# Reshaping a nanobody against an actinomycete transposase

The surface this nanobody covers, on a transposase from Actinomycetes, is a set of strands bearing small side chains and tryptophans, bordered by loops and short helices that carry charged groups.

Target sequence: MLAGVDDYDGVAYANMVFGEIDWGEVGEHNPATRAARKGTTEQNVHTEWATEACQDPRRWVRSAESRSGMTVKVTGWSASAGFLVTVVLAPKARPPGERWWGATAWKAKAAENKRYREG

Starting nanobody: QVQLQESGGGLVQAGGSLRLSCAASERTLDNYVMGWFRQGPGKEREFAAAILWRIDFTYYADSVKGRFTISRDNDKNTVYLQMNSLKPDDTAVYYCAATRYRALMQFDDEYLYDYWGQGTQVTVSS

Structure prediction before any mutation:
């Protein structure tokens, strides 16, 4: 089953519940070493911040438009981060329940911030 | 220990298409990220595309988005890179890479990838 425009397997994006996000293996992620290699001060997102964004009542949930159709994007506020975070998730069950695989997350980009504020 | 073997490189006219393949020796890739990197003449190696195997999540460099498609064949433990609308700037040695997924890893950071193929040459003529 692939995601539709307004839902995923018959579950509306707005009604999704992100009760548990499984990030799998928690590896050492060294942002200082990466920043030195890239010559950048990019801010890394922590799994706790991604989880908070998914719990934001005002979050924006939509298709990630992946070829598989298995993933969704959530943009929401993380109080711990102090900024909006965009999170990519896939449901553990079909149709989606409350349990999800976490794929990735980043500090929301300008377009995502604008869309969140307008919605 | 994962061994990676690329194939499918060659010479192609600008505007043309080419599909690269990368076969992995591992029996299951469920916990892996597979990626394609490329190094053009006189340039540093740069990220092109990655796939998180378990959930078929794909991620692309801006320079290839919309033209390149990464995909997988779970039965063959093989990742593909379909390259369309090729430009001379796409000329490079293309490398397949793999690593175990770690929460919130940066898919475009080549130093996070533990296993690398030998590379396959793609040449795009004008």
């Amino acid at each position: 089953m692939l995601a539709g425009v307004d839902d995923y397997d018959g579950v509306a994006y707005a009604n999704m519940v992100f009760g548990e996000i499984d990030w799998g293996e928690v590896g050492e992620h060294n942002p200082a070493t990466r920043a030195a290699r890239k010559g950048t001060t990019e801010q890394n997102v922590h799994t706790e911040w991604a989880t908070e964004a998914c719990q934001d009542p005002r979050r924006w949930v939509r298709s990630a438009e992946s070829r598989s159709g298995m993933t969704v994007k959530v943009t929401g506020w993380s109080a711990s981060a102090g900024f909006l975070v965009t999170v990519v998730l896939a449901p553990k069950a079909r149709p989606p329940g409350e349990r999800w695989w976490g794929a990735t997350a980043w500090k929301a980009k300008a377009a995502e911030n604008k869309r969140y504020r307008e919605g | 220990q994962v061994q990676l073997q690329e194939s499918g490189g060659g010479l192609v006219q600008a505007g043309g298409s080419l599909r690269l393949s990368c076969a992995a020796s591992e029996r299951t890739l469920d916990n892996y990220v597979m990626g394609w990197f490329r190094q053009g003449p006189g340039k540093e190696r740069e990220f092109a595309a990655a796939i998180l195997w378990r959930i078929d999540f794909t991620y692309y460099a801006d320079s290839v988005k919309g033209r390149f498609t990464i995909s997988r064949d779970n039965d063959k433990n093989t990742v593909y890179l379909q390259m369309n609308s090729l430009k001379p700037d796409d000329t490079a040695v293309y490398y397949c890479a793999a690593t175990r997924y770690r929460a919130l890893m940066q898919f475009d950071d080549e130093y996070l990838y533990d296993y690398w193929g030998q590379g396959t040459q793609v040449t795009v003529s004008s």

All structures here are computer predictions, and every effect on binding is estimated from those models, not measured. Numbering runs sequentially along each chain, without an antibody scheme.

At the outset, the binder's CDR2 lies against target V88, A90, W101 and A103, while CDR3 reaches from target W23 to R34 and R37. Replacements are always in the binder, and each candidate is compared with the working design, the best so far.

1. Y101Q/L104K. Y101 hydrogen-bonds to the backbone of target A103, and L104 nestles among target W23, V45, H46, T47, T104 and A105. Predicted affinity falls sharply, and no reliable pose emerges. Putting a charge into leucine's largely nonpolar niche is a plausible cause.

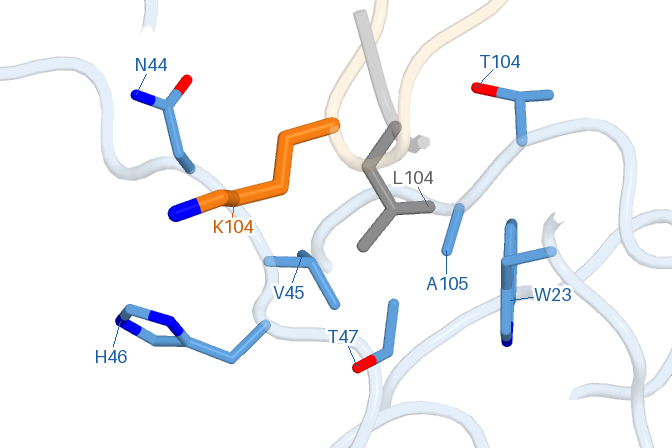
L104K near target W23, V45 and T104, with the old side chain gray, the new one orange and target residues blue. The close-ups each come from a single predicted structure, whose polar contacts are dashed; some don't hold up in repeat predictions, and the text doesn't count them.

2. R100H/D108E. R100 grazes target E25, and D108 forms a salt bridge with target R34. The pair is expected to reduce affinity. Glutamate keeps the charge but lengthens its reach; with the binder's placement uncertain, neither replacement can be blamed.

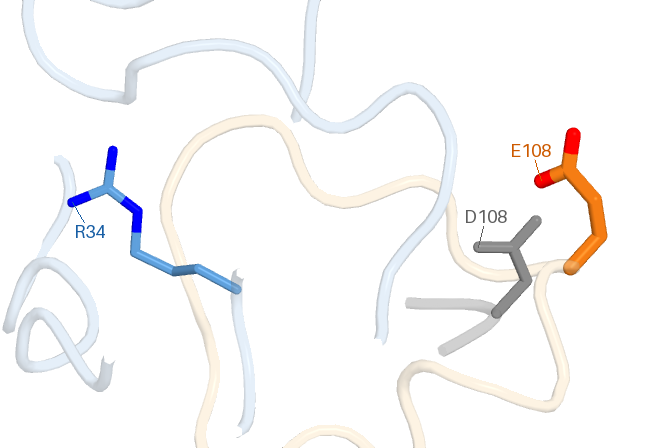
D108E beside target R34.

3. Y101H/R102W. Y101 bonds to the backbone of target A103, and R102 rests on target G27. Predicted affinity drops steeply. The model settles on no clear arrangement, so poor accommodation of the new rings is only a guess.

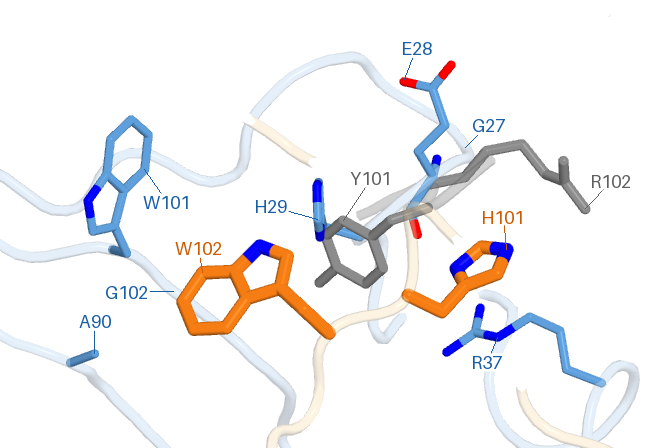
Y101H/R102W with target G27, H29 and W101.

4. A103L/L104H. Binder A103 touches target W23 and pairs backbones with target E25, while L104 fills its niche next door. A large loss of affinity is predicted, without a dependable pose. Histidine's flat, polar ring may be a poor substitute for leucine.

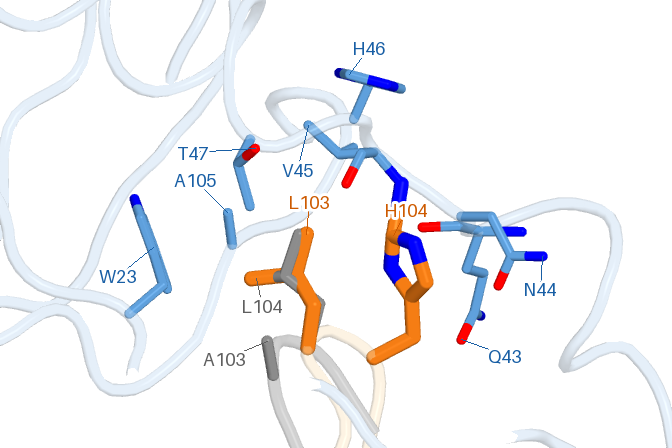
A103L/L104H near target W23, V45 and H46.

5. R54G/F57I. R54 leans on target W101, and F57 covers target V88, A103 and T104. These replacements are expected to reduce affinity greatly. The docking is uncertain, though both shrink side chains that cover the strands, and glycine may also loosen CDR2.

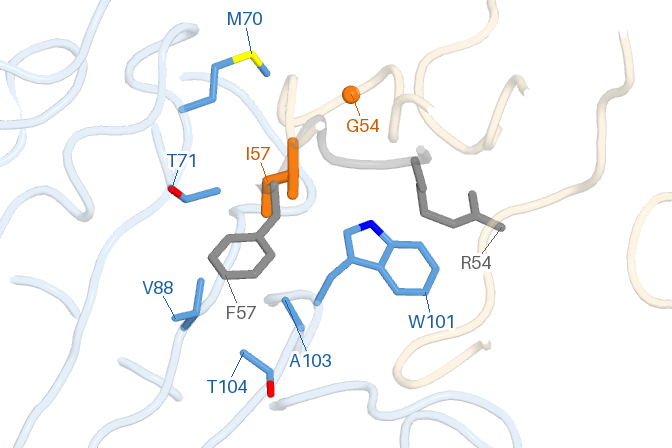
R54G/F57I with target V88, W101 and A103.

6. I55M/L104S. I55 contacts target A90, W101 and A103, and L104 sits against target W23 and V45. Predicted affinity is much lower, and no trustworthy complex forms. Serine probably leaves the leucine site underfilled, although methionine may contribute.

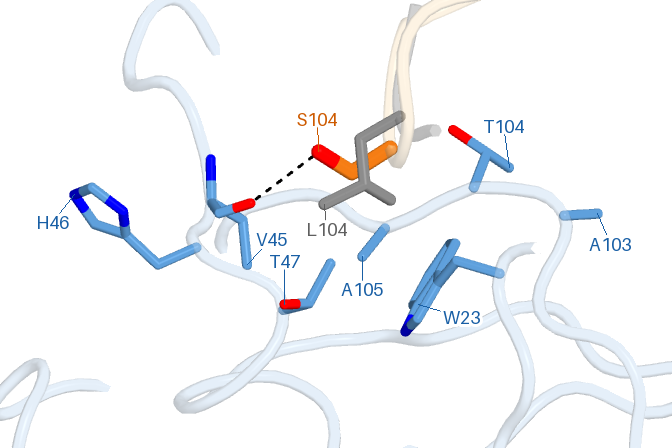
L104S among target W23, V45, T47 and A105.

7. Y101Q/A103H. Y101 bonds to the backbone of target A103; binder A103 meets target W23 and E25. Predicted affinity rises, and both replacements enter the working design. In a shifted pose, Q101 keeps the backbone bond and adds contact with target V26, while H103 reaches target R34 and N44. That wider reach may explain the gain. Since Y101Q is tolerated here, L104K becomes the likelier problem in candidate 1.

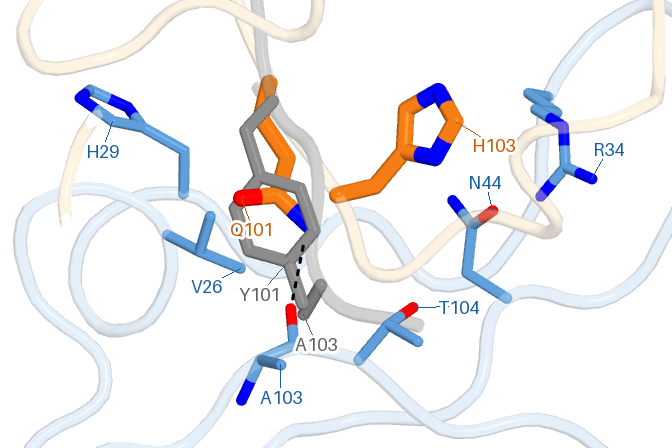
Y101Q/A103H near target V26, R34 and N44, with the old binder laid onto the new pose.

8. I55G/Y111F. I55 now touches target W101 and A103, and Y111 lies against target R37. The expected result is far lower affinity, with no well-defined pose. Glycine's loss of nonpolar cover looks more disruptive than removing a hydroxyl, but the two are not separated.

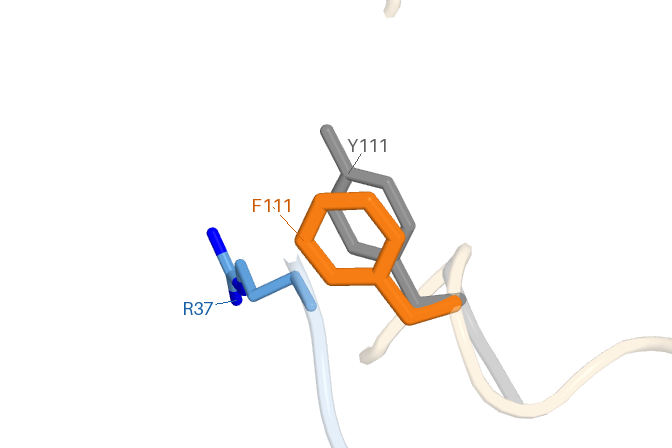
Y111F beside target R37, with the variant laid onto the earlier design's pose.

9. R100T/L112Y. R100 now forms a salt bridge with target E25, and L112 contacts target R34. Predicted affinity falls a long way. The binder shifts, T100 hardly reaches target E25, and Y112 only brushes target E28, H29, N30 and R37. Binder N31 also leaves target E25, so losing the hold on this acid may be the cost.

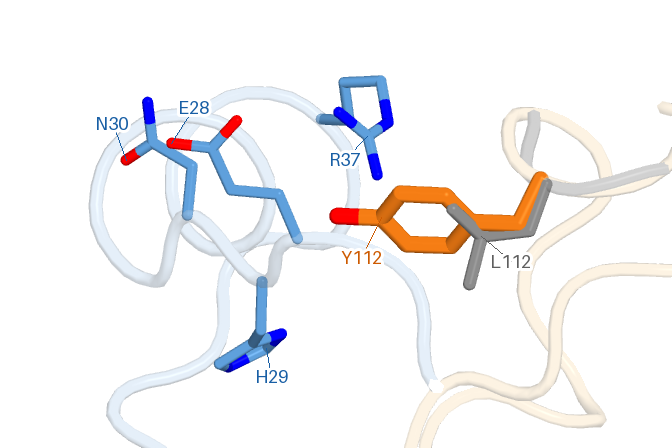
L112Y near target E28, H29, N30 and R37, with the old binder laid onto the new pose.

10. T58D/L112Y. T58 hydrogen-bonds to target S66, and L112 rests on target R34. This combination is expected to enhance affinity and is carried forward. As the pose moves, D58 contacts target S66 and bonds to the backbone of target R67, binder D56 gains a salt bridge to that arginine, and Y112 meets target P31. An acidic CDR2 plausibly suits this basic loop. L112Y appears in both outcomes, pointing toward R100T as the trouble in candidate 9.

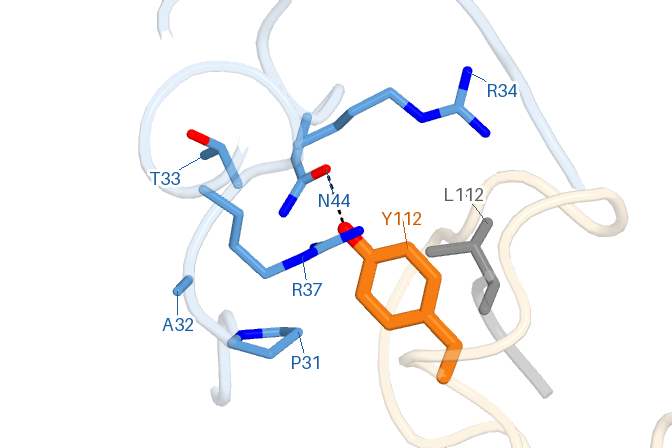
L112Y with target P31, R34, R37 and N44.

11. F57L/Y111E. F57 touches target S66, T71 and V88, and Y111 touches target R37. Predicted affinity climbs, and the working design takes both replacements. The binder shifts again: L57 fits against target T71, V88 and A103, and new salt bridges join E111 to target R34 and D58 to target R67. Better charge pairing may outweigh the contacts I55 gives up with target T71 and A90.

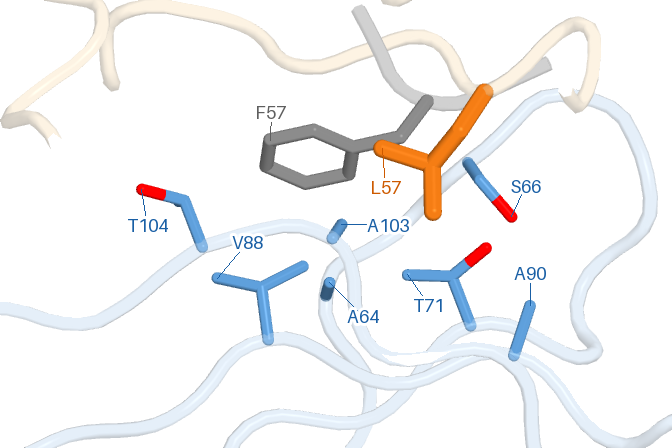
F57L against target T71, V88 and A103.

12. L104Q/Y112Q. L104 is surrounded by target W23, V26, V45, T47, T104 and A105. Y112 now lies along target R34 and R37 and hydrogen-bonds to target N44. Predicted affinity plunges, leaving no credible pose. Two polar amides probably cannot replace the packing of leucine and an aromatic ring.

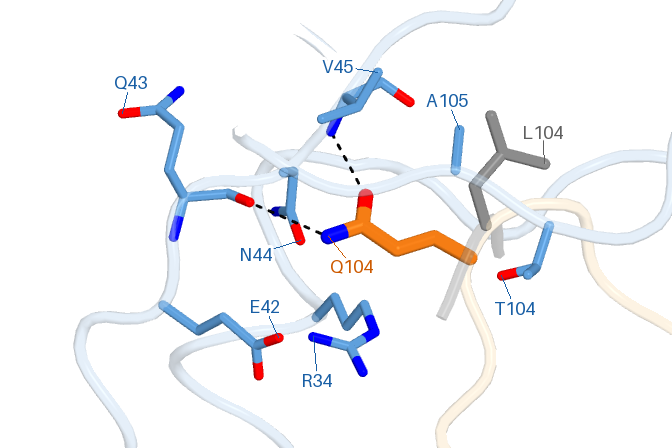
L104Q near target V45, T104 and A105.

13. I55L/D58E. I55 contacts target W101, while D58 touches target S66 and holds target R67 by a salt bridge and a backbone bond. Though conservative, the pair is expected to reduce affinity substantially. L55 adds target A103, but E58 loses the salt bridge, D56 loses its backbone bond to target R67, and L57 leaves target V88 and A103. The longer acid may put CDR2 out of register.

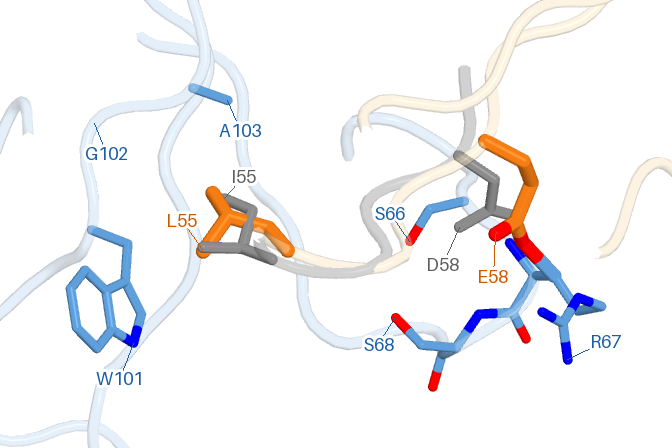
I55L/D58E with target S66, R67, W101 and A103.

14. N31H/L104N. N31 hydrogen-bonds to target E25, and L104 occupies the niche by target W23. Modelled affinity falls heavily, and the binder's position is unresolved. Asparagine is near leucine in size but polar, which probably suits the niche badly; the bond to target E25 may suffer too.

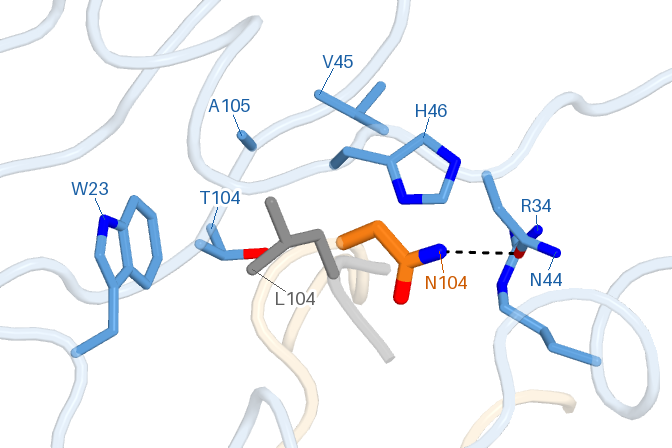
L104N near target W23, V45 and A105.

15. R54Q/R100Y. R54 bonds to the backbone of target G102, and R100 pairs with target E25. A major drop in affinity is predicted. No convincing pose is available to explain it, but tyrosine cannot supply the charge for that salt bridge.

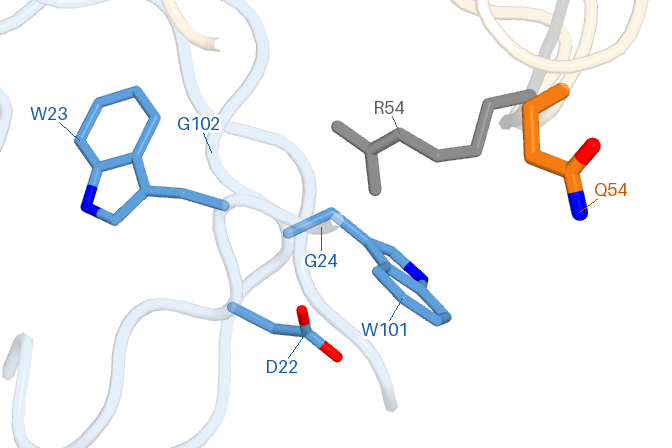
R54Q near target W101 and G102, with the variant laid onto the earlier design's pose.

16. L57F/Y112L. L57 contacts target T71, V88 and A103, and Y112 contacts target R34, R37 and N44. Restoring these starting residues lowers predicted affinity. F57 keeps leucine's partners and adds target S66, but L112 retains only target R34. Hydrogen bonds from D56 to target R67 and Y59 to target K73 also vanish, so the loss may reflect weaker polar anchoring.

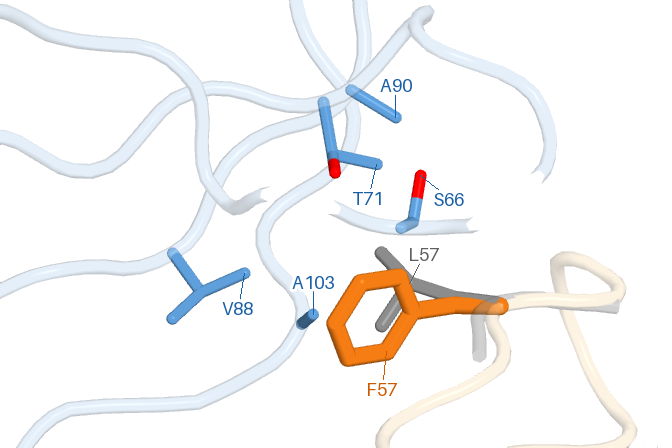
L57F with target S66, T71, V88 and A103.

17. R100Q/L104F. R100 forms its salt bridge with target E25, and L104 sits among target W23, V26 and V45. Predicted affinity declines dramatically, with no secure placement. Phenylalanine is nonpolar but may be too bulky, though the lost charge at position 100 could also account for the result.

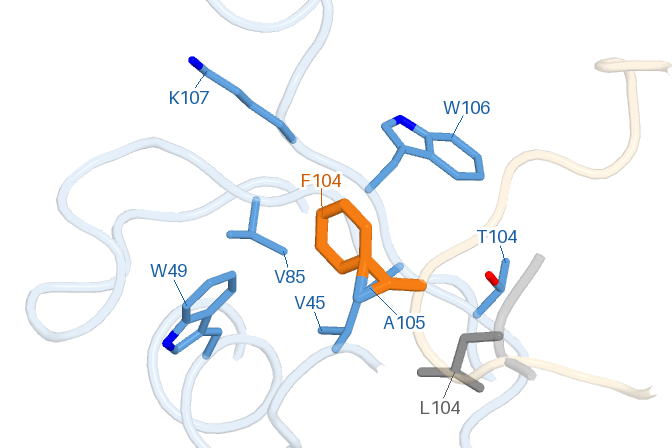
L104F near target V45, W49 and W106.

18. D58Q/Y112T. D58 grips the target's S66–R67 loop, and Y112 spans target R34, R37 and N44. The replacements are expected to reduce affinity severely. Both new side chains only skim the surface, D56 loses its bonds to target R67, and L57 leaves target V88. Loosening both ends of the interface is the likely reason.

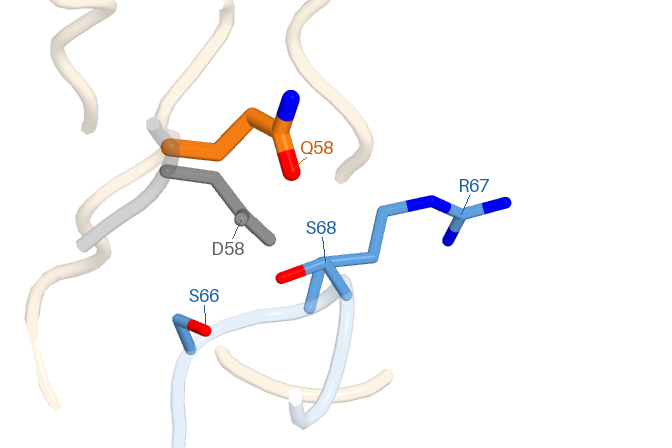
D58Q beside target S66, R67 and S68.

The best design overall is candidate 11, carrying F57L/T58D/Y101Q/A103H/Y111E/L112Y. Its interface is confidently modelled, and its predicted affinity is far above that of the starting nanobody.

Final nanobody: QVQLQESGGGLVQAGGSLRLSCAASERTLDNYVMGWFRQGPGKEREFAAAILWRIDLDYYADSVKGRFTISRDNDKNTVYLQMNSLKPDDTAVYYCAATRQRHLMQFDDEEYYDYWGQGTQVTVSS

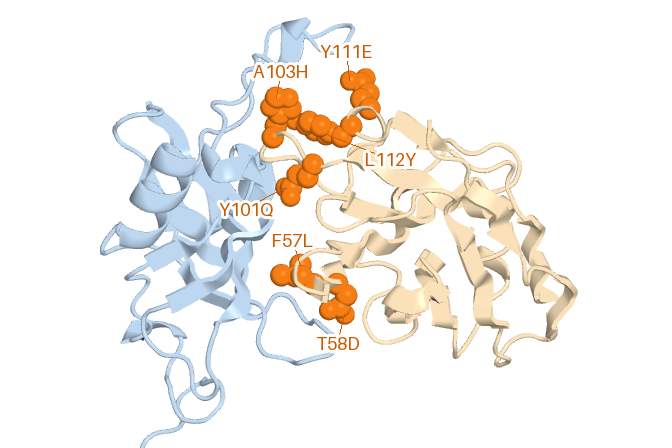
The final complex, with the target pale blue, the binder pale orange and side chains that differ from the start as orange spheres.

What does this target want? Replacements came in pairs, so individual preferences remain inferences. The predictions favor leucine at binder position 104, in the niche lined by target W23, V26 and V45, and aliphatic side chains at 55 and 57 over the strands. Around these they favor matched charges: R100 for target E25, short acids at 56 and 58 for target R67, and acids at 109 and 111 for target R34. Q101 and R54 supply hydrogen bonds to the target backbone, while the rings of H103 and Y112 reach target N44 and its surroundings.

The models argue against polar, charged or bulkier residues at 104, glycine at 54 or 55, giving up arginine at 100, lengthening or neutralizing D58, and trading Y112 for a smaller side chain.